# Editing a nanobody against an Emiliania huxleyi helicase-associated domain-containing protein

Target, the helicase-associated domain-containing protein from Emiliania huxleyi: RWASRQRMLRRTGALSDSMVDELDELGFVWDPLMHAWEQRLEELEAFAAENGHASPPVDYAQSPGLPAWVARQRVLHKRGELLSARREALEQLGFEFDPSSAKWEQ

Starting nanobody, numbered sequentially rather than by an antibody scheme: QVQLVESGGGLVQPGGSLRLSCAASGFTFSDYIMNWYRQVPGQGLEWVTSILQDGDPFYADSVKGRFTVSRDNPKSTVSLQMNSLKPEDTGVYYCMALSIEGKFSIHWGQGTQVTVSS

Predicted starting complex, target first:
């Protein structure tokens, strides 16, 4: 639990020790949340390896939550809230941060 | 104005089912982790379940396999389907919204009573 809490503090960057302690007193479960992003990245990596792009369809049965997770990363990026390490990991997969502007502009 | 309003509580016999709902307004619902907590008489708050912004759910061991949490981001609602209810599930159920990826914030509902009794 201590190691998972420290990972959460590093990943969010916005939580004070007192806020983390408040959530701990409420019984908030950190470990699944700490690993949820990395699990989604692994799912996207598998999709990209099979399909040659990183934009799963909205009805992707192998991972039904993955398309919504992808959409959230785009929203966070547009707001400037996506952590740089996460942005870099997505870039390595050929992730499209703005699919509407990626049309043939050349 | 932020508001979370729970509904769907009531009296039910052991083995029965209830569906709780929580309607949210006054904040960007899709940015928040949604949570259910319960207050058991004479005890503190107990975490029941969480559902991430993308719909990924997590459950306390005591409710796993019996409870299902879901969310509808366009309608700003989170629901809790409670099956195979036991007397130990009795309590006031609170909806809680948590943001930790942007600004830290917590919002609480007023609660809905669930009573499981023969």
């Amino acid at each position: 639990r201590w190691a998972s809490r420290q990972r959460m503090l590093r990943r969010t960057g916005a939580l004070s020790d007192s806020m983390v302690d408040e959530l701990d007193e409420l019984g908030f479960v950190w470990d699944p949340l700490m690993h949820a992003w990395e699990q989604r990245l692994e799912e996207l990596e598998a999709f990209a390896a099979e399909n040659g792009h990183a934009s799963p369809p909205v009805d992707y049965a192998q991972s039904p939550g993955l398309p919504a997770w992808v959409a959230r990363q785009r929203v966070l990026h547009k707001r400037g809230e996506l952590l740089s390490a996460r942005r870099e990991a997505l870039e390595q997969l050929g992730f499209e941060f703005d699919p509407s502007s990626a049309k043939w502009e050349q | 104005q932020v508001q979370l309003v729970e509904s769907g509580g009531g009296l039910v016999q052991p083995g029965g089912s209830l569906r709780l709902s929580c309607a949210a307004s006054g904040f960007t619902f899709s940015d928040y982790i949604m949570n259910w907590y319960r207050q058991v008489p004479g005890q503190g708050l107990e975490w029941v379940t969480s559902i991430l912004q993308d719909g990924d759910p997590f459950y306390a061991d005591s409710v796993k396999g019996r409870f299902t949490v879901s969310r509808d981001n366009p309608k700003s609602t989170v629901s809790l389907q409670m099956n195979s209810l036991k007397p130990e599930d009795t309590g006031v159920y609170y909806c809680m919204a948590l943001s930790i990826e942007g600004k830290f914030s917590i919002h609480w509902g007023q609660g809905t009573q669930v009573t499981v009794s023969s």

None of these binders has been made or tested; all structures and binding effects are computed predictions.

## 1. Leu98→Asn

Leu98, in the binder's CDR3 loop, rests against target Leu23 and Phe28. Briefly, what does Leu98→Asn do to binding?

Result: It impairs predicted binding, and the starting design remains the parent sequence. The candidate cannot be placed reliably on the target. A polar amide is probably a poor partner for these hydrophobic side chains.

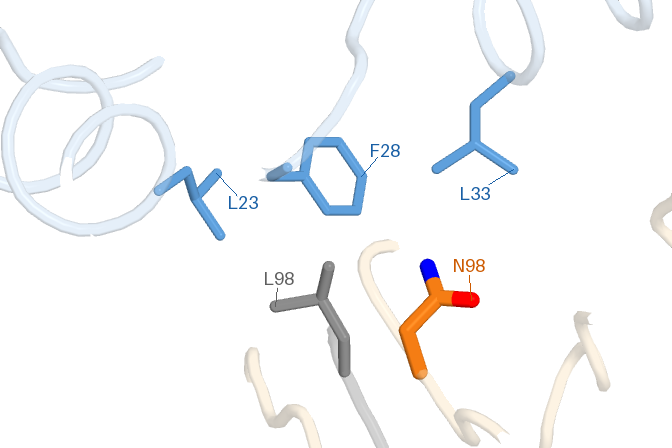
Leu98→Asn beside target Leu23, Phe28 and Leu33, with the old side chain gray, the new one orange and target residues blue. In every panel, a dashed line is a polar contact in that particular model; the discussion ignores those that don't recur across predictions.

## 2. Leu98→Phe

An aromatic ring now replaces the same leucine next to target Leu23 and Phe28. How does Leu98→Phe alter the way the binder recognises the target?

Result: Predicted recognition worsens, so Leu98 stays. Again no dependable binding arrangement emerges. Since both Asn and Phe fall short, the site seems to need leucine's size and shape as well as its hydrophobicity.

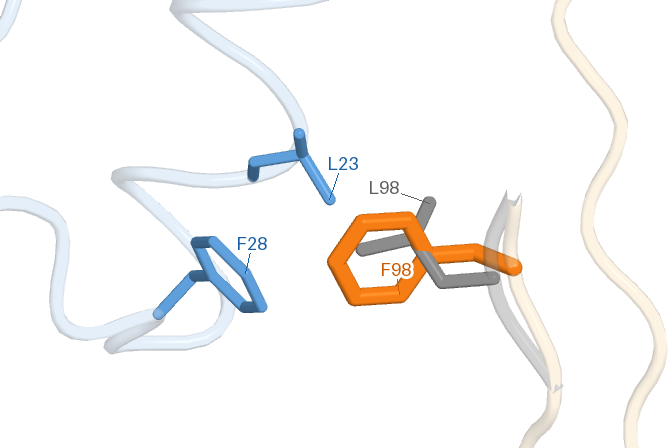
Leu98→Phe, overlaid on the parent's pose, with target Leu23 and Phe28.

## 3. Gly102→Val

Gly102 in CDR3 only grazes target Ala14. Does Gly102→Val confer improved recognition?

Result: No; modelled recognition is essentially unaffected, and the edit is not kept. Val102 meets target Glu81. Elsewhere, binder Tyr37 gains a hydrogen bond to the backbone of target Leu26, and binder Phe104 reaches target Glu22. The added contacts bring no clear advantage.

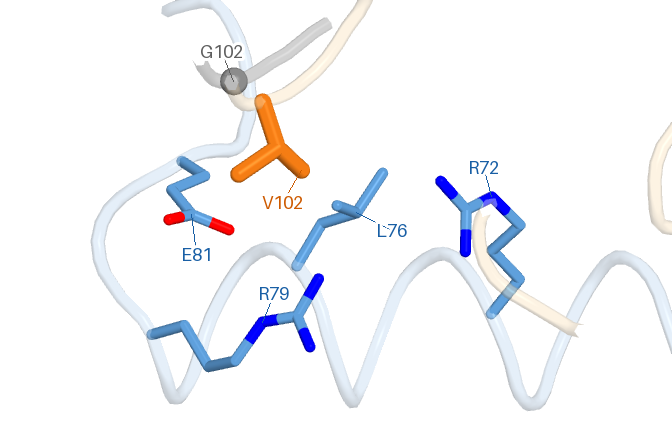
Gly102→Val with target Arg72, Leu76, Arg79 and Glu81.

## 4. Ile100→Arg

Ile100 in CDR3 lies against Leu15, in a target loop. What does Ile100→Arg mean for binding?

Result: It is predicted to impair binding, and the parent sequence stands. The candidate's position on the target is uncertain. A likely reason is the cost of drawing a charged group out of water onto a nonpolar surface.

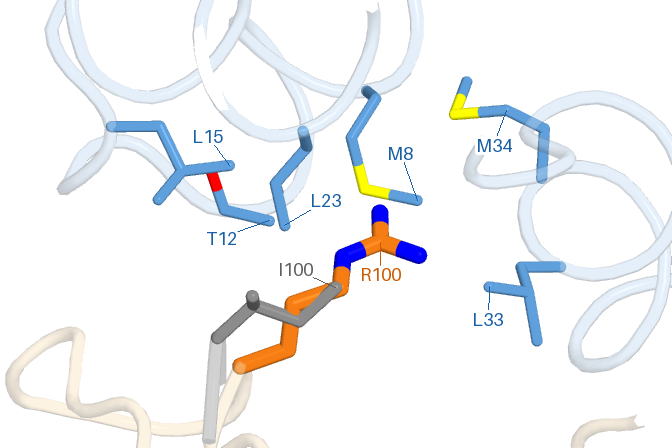
Ile100→Arg, overlaid on the parent's pose, near target Leu15, Leu23, Leu33 and Met34.

## 5. Gln53→Asp

Gln53 in CDR2 leans on Arg72, in a target helix. How does Gln53→Asp alter recognition?

Result: Computed recognition worsens, and Gln53 is retained. An acid beside an arginine looks attractive, yet the model finds no convincing fit. Aspartate may be too short to reproduce glutamine's contact, or may be repelled by the binder's adjacent Asp54.

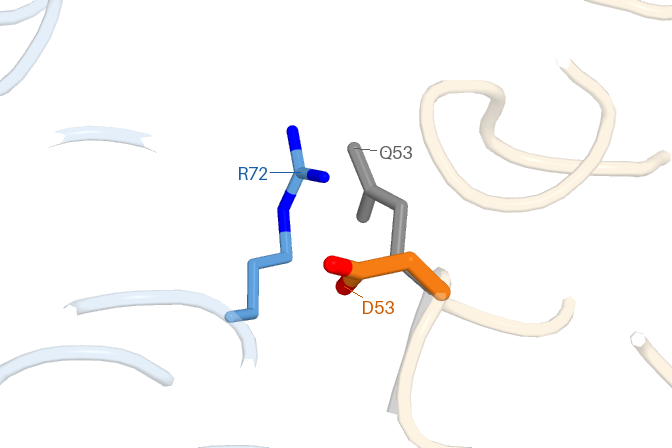
Gln53→Asp, overlaid on the parent's pose, beside target Arg72.

## 6. Leu52→Ile + Phe104→Ile

Leu52 in CDR2 touches target Leu33, while Phe104 in CDR3 covers target Leu15, Met19 and Leu23. Does Leu52→Ile + Phe104→Ile improve recognition?

Result: No, predicted recognition worsens, and both edits are dropped. The complex is too uncertain for its contacts to be read. Both positions stay hydrophobic, which suggests a problem of shape or size, but this candidate cannot tell the edits apart.

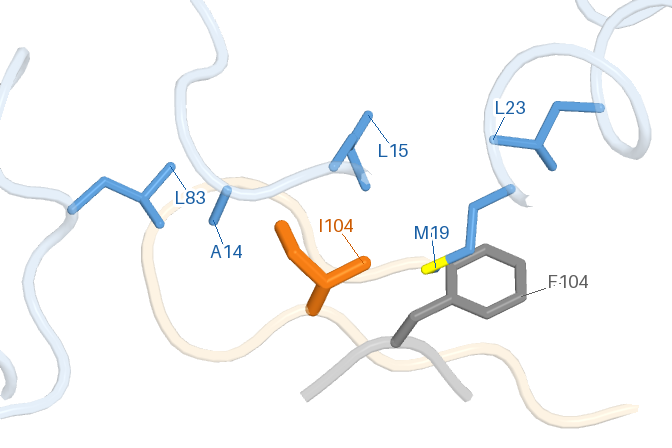
Phe104→Ile among target Ala14, Leu15, Met19, Leu23 and Leu83.

## 7. Asp54→Trp + Ile100→Met

Asp54 in CDR2 forms a salt bridge with target Arg40 and touches target Ala68 and Trp69. Binder Ile100 contacts target Leu15. In short, what does Asp54→Trp + Ile100→Met do to binding?

Result: It improves predicted binding, and this candidate becomes the parent sequence. Trp54 keeps the contacts with target Ala68 and Trp69, while binder Asp56 takes over the bridge to Arg40. Met100 spans target Leu15, Trp30 and Leu33, and binder Tyr37 hydrogen-bonds to the backbone of target Leu26. The broad ring and the flexible methionine may both fit better, but neither can be credited alone here.

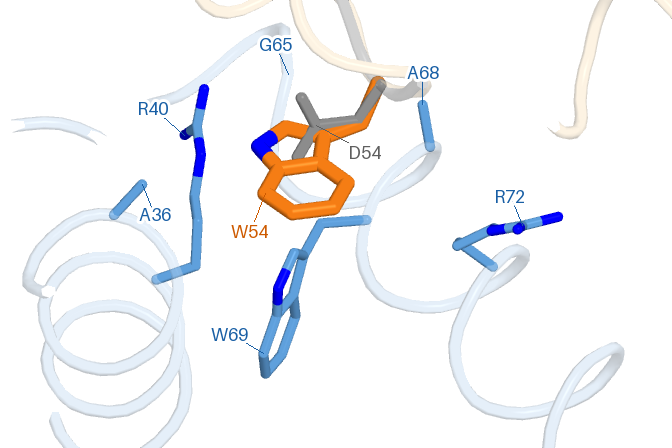
Asp54→Trp with target Arg40, Ala68, Trp69 and Arg72.

## 8. Phe104→Ile

Binder Phe104 still sits on target Leu15, Met19 and Leu23. How does Phe104→Ile, on its own, alter recognition?

Result: Modelled recognition worsens, so Phe104 stays. Ile104 holds on to target Leu15 and Met19 but loses Leu23. The smaller side chain apparently cannot cover the hydrophobic patch as the ring does.

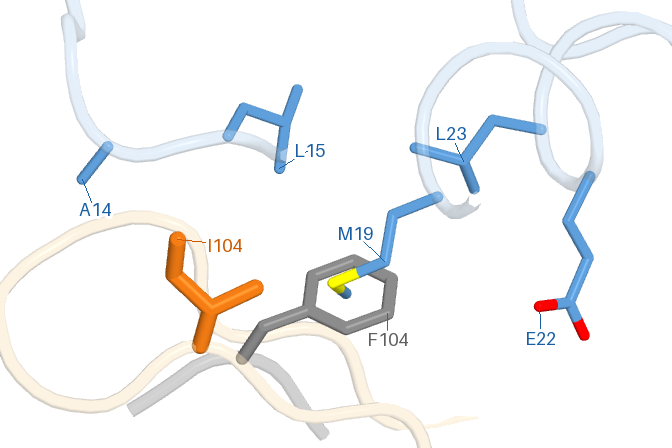
Phe104→Ile facing target Leu15, Met19, Glu22 and Leu23.

## 9. Asp56→Trp + Glu101→Leu

Asp56 in CDR2 pairs with target Arg40. Glu101 in CDR3 forms a salt bridge with target Arg72 and touches target Leu76. Does Asp56→Trp + Glu101→Leu confer improved recognition?

Result: No, predicted recognition worsens greatly, and the parent sequence is unchanged. No trustworthy complex is obtained. Removing the acids probably deprives the target's arginines of their partners, though each edit's share of the loss is unknown.

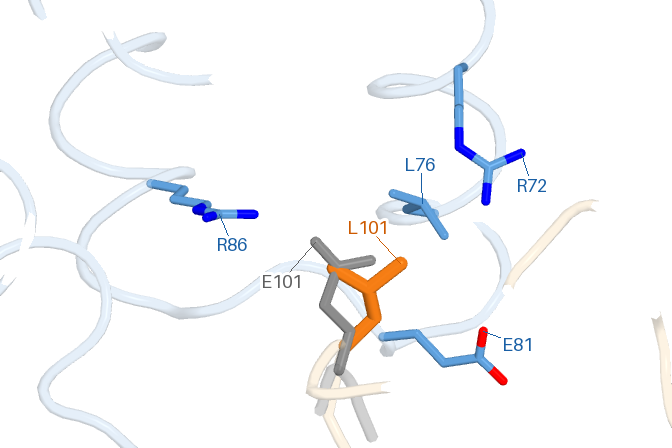
Glu101→Leu with target Arg72, Leu76, Glu81 and Arg86.

## 10. Asp56→Ile

Here only binder Asp56, the salt-bridge partner of target Arg40, is replaced. Briefly, how does Asp56→Ile affect binding?

Result: It severely impairs computed binding, and Asp56 is kept. The model cannot settle on where the candidate sits. Isoleucine has no charge to offer target Arg40, so a large loss from this single edit suggests that the bridge is an important anchor.

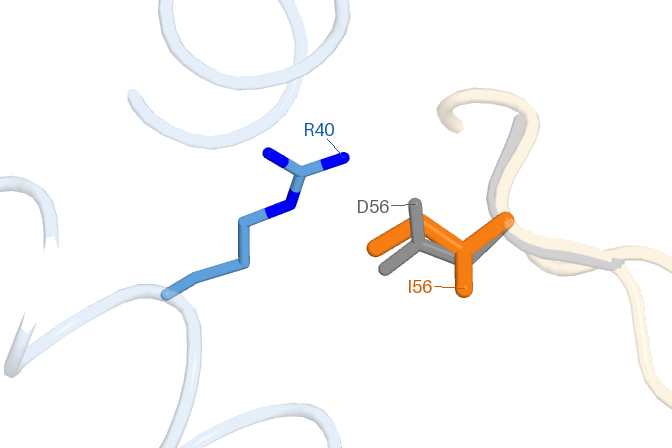
Asp56→Ile, overlaid on the parent's pose, beside target Arg40.

## 11. Trp54→Leu + Met100→Thr

Binder Trp54 lies on target Ala68 and Trp69, and binder Met100 on target Leu15, Trp30 and Leu33. How does Trp54→Leu + Met100→Thr change recognition?

Result: Predicted recognition worsens, and neither edit is carried forward. Leu54 touches target Ala68 and Arg72 but loses Trp69, while Thr100 reaches only target Leu15. Binder Tyr37 also loses its hydrogen bond to the target backbone. Both replacements are smaller, so thinner packing at either site could account for the decline.

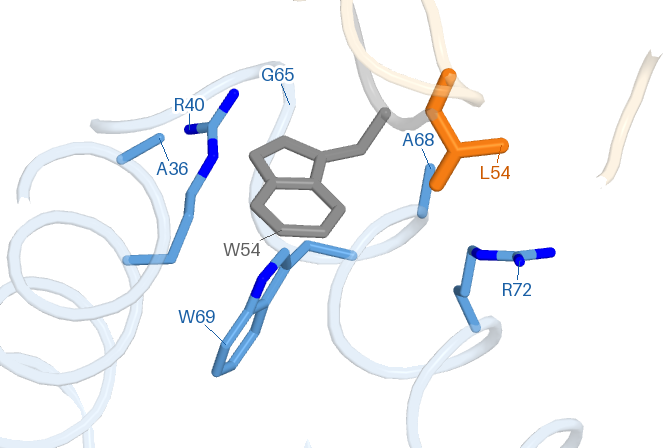
Trp54→Leu with target Arg40, Ala68, Trp69 and Arg72.

## 12. Phe58→Met

Phe58 in CDR2 rests on target Pro32. Does Phe58→Met improve recognition of the target?

Result: No; modelled recognition is about the same, and the parent sequence keeps Phe58. Met58 contacts target Val29 as well as Pro32. A flexible nonpolar chain seems able to stand in for the ring here.

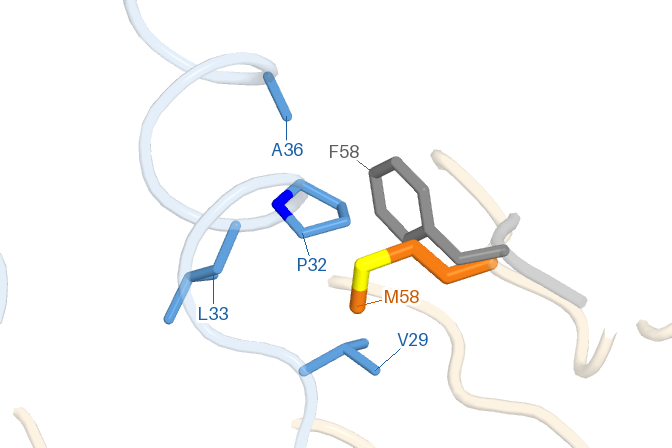
Phe58→Met near target Val29, Pro32, Leu33 and Ala36.

## 13. Ser99→Arg

Ser99 in CDR3 makes no consistent contact with the target. What does Ser99→Arg do to binding?

Result: It improves predicted binding, and Arg99 joins the parent sequence. The arginine forms a salt bridge with Glu81 in a target loop, and binder Asp31 gains a backbone hydrogen bond with target Arg72. Arg99 also comes close to the positive charge of target Arg79, but the gains appear to outweigh any repulsion.

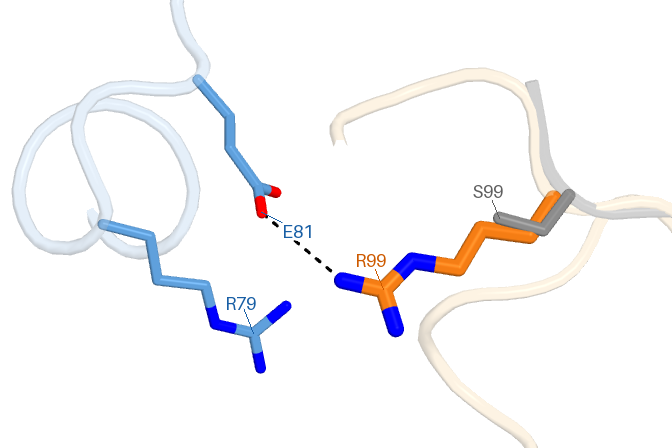
Ser99→Arg with target Arg79 and Glu81.

## 14. Trp54→Asp

Binder Trp54 now contacts target Arg40, Ala68, Trp69 and Arg72. How does Trp54→Asp, which restores the starting residue, alter recognition?

Result: Computed recognition worsens, so Trp54 stays. Asp54 regains its salt bridge with target Arg40 and still touches Ala68 and Trp69, but loses Arg72. This edit isolates position 54 and suggests that tryptophan's broad surface is worth more there than an acid, perhaps because binder Asp56 can already pair with target Arg40.

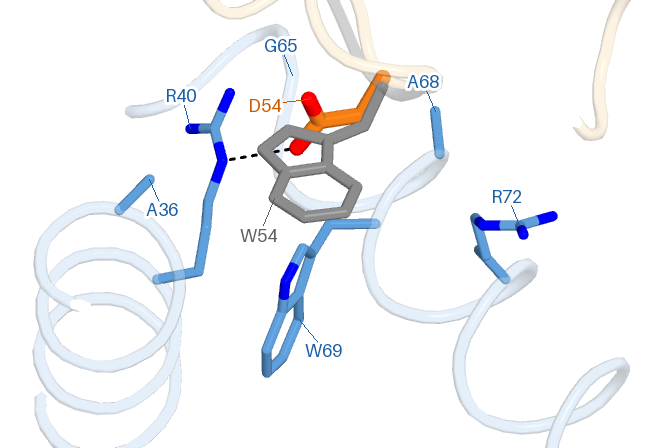
Trp54→Asp with target Arg40, Ala68, Trp69 and Arg72.

## 15. Ser50→Tyr

Ser50 in CDR2 has no lasting partner on the target. Does Ser50→Tyr confer improved recognition?

Result: Yes, predicted recognition improves, and this candidate becomes the parent sequence. Tyr50 lies against target Phe28 and hydrogen-bonds to the backbone of target Val29 and Leu33. Binder Ile33 also regains its contact with target Leu33. The ring probably fills space that serine leaves open and carries its hydroxyl within reach of the target's main chain.

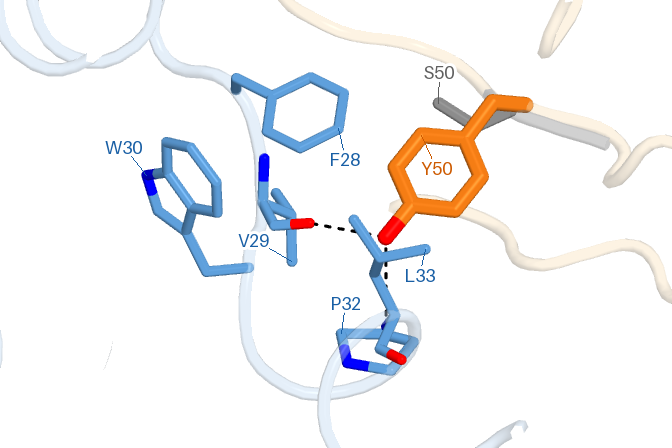
Ser50→Tyr beside target Phe28, Val29, Trp30, Pro32 and Leu33.

## 16. Ile106→Leu

Ile106 in CDR3 merely brushes target Glu22, Leu23 and Leu26. In brief, what effect does Ile106→Leu have on binding?

Result: Practically none is predicted, and the edit is not adopted. Leu106 skims the same residues just as lightly. A conservative swap at the fringe of the interface presumably has little to gain or lose.

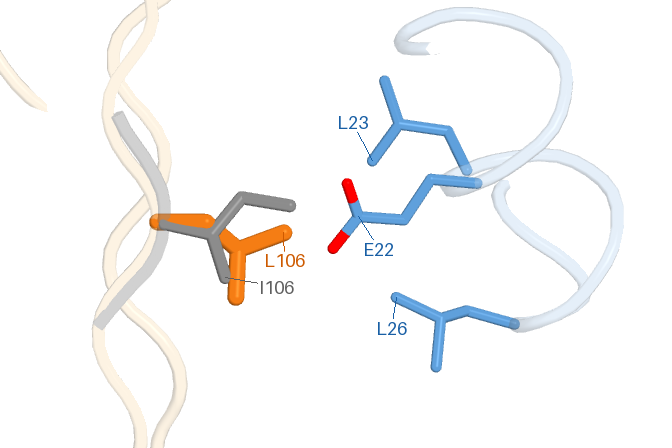
Ile106→Leu near target Glu22, Leu23 and Leu26.

## 17. Asp56→His + Glu101→Met

Binder Asp56 bridges to target Arg40, while binder Glu101 bridges to target Arg72 and touches Leu76. How does Asp56→His + Glu101→Met alter recognition?

Result: Predicted recognition worsens sharply, and the parent sequence stands. His56 finds no stable contact, and Met101 touches target Leu83 instead of Arg72 and Leu76. Binder Asp31 loses its backbone hydrogen bond with target Arg72, and binder Trp54 loses target Ala68. The missing salt bridges probably loosen this side of the interface, although the edits' separate effects are unresolved.

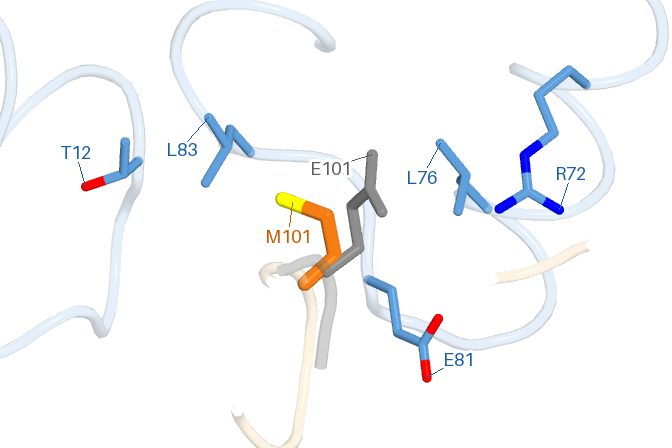
Glu101→Met with target Arg72, Leu76, Glu81 and Leu83.

## What this target wants from a binder

The best design carries Ser50→Tyr + Asp54→Trp + Ser99→Arg + Ile100→Met. It is predicted to bind far better than the starting nanobody, though confidence in its modelled interface is only moderate.

Final sequence: QVQLVESGGGLVQPGGSLRLSCAASGFTFSDYIMNWYRQVPGQGLEWVTYILQWGDPFYADSVKGRFTVSRDNPKSTVSLQMNSLKPEDTGVYYCMALRMEGKFSIHWGQGTQVTVSS

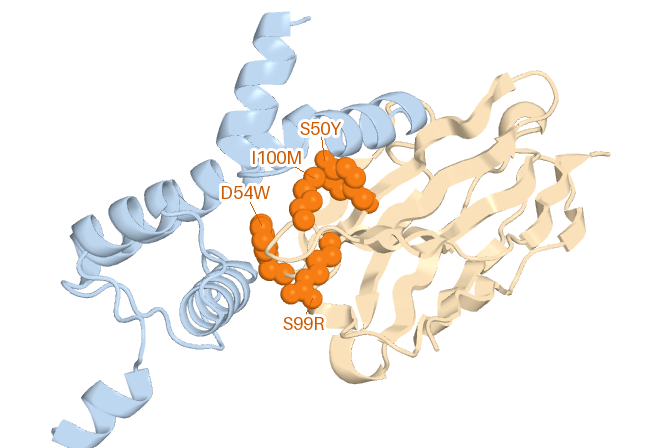
The final complex, with the target pale blue, the binder pale orange and the side chains that differ from the start as orange spheres.

The predictions favor well-fitted nonpolar side chains over the target's hydrophobic surface from Leu15 to Leu33. Binder Leu98 suits target Leu23 and Phe28 better than Asn or Phe does, and binder Phe104 covers more than Ile. At position 100, Met reaches furthest, though its benefit is never isolated, and Arg is disfavored. Binder Tyr50 adds packing and backbone hydrogen bonds, while framework Tyr37, Trp47 and Trp108, all unedited, complete the cover.

Opposite the target's arginines, the predictions favor well-placed acids: binder Asp56 for target Arg40 and, less certainly, binder Glu101 for target Arg72, since it is only ever edited alongside Asp56. Unedited binder Asp31 pairs with target Arg72 and Arg79. More acid is not always better, as Gln53 and Trp54 each outperform Asp, and binder Arg99 is favored opposite target Glu81.

Binder positions 58, 102 and 106 tolerate the replacements tried, without predicted gain. The changes to avoid are shrinking the large hydrophobic side chains, putting polar or charged ones at positions 98 or 100 and, above all, removing the acid at position 56.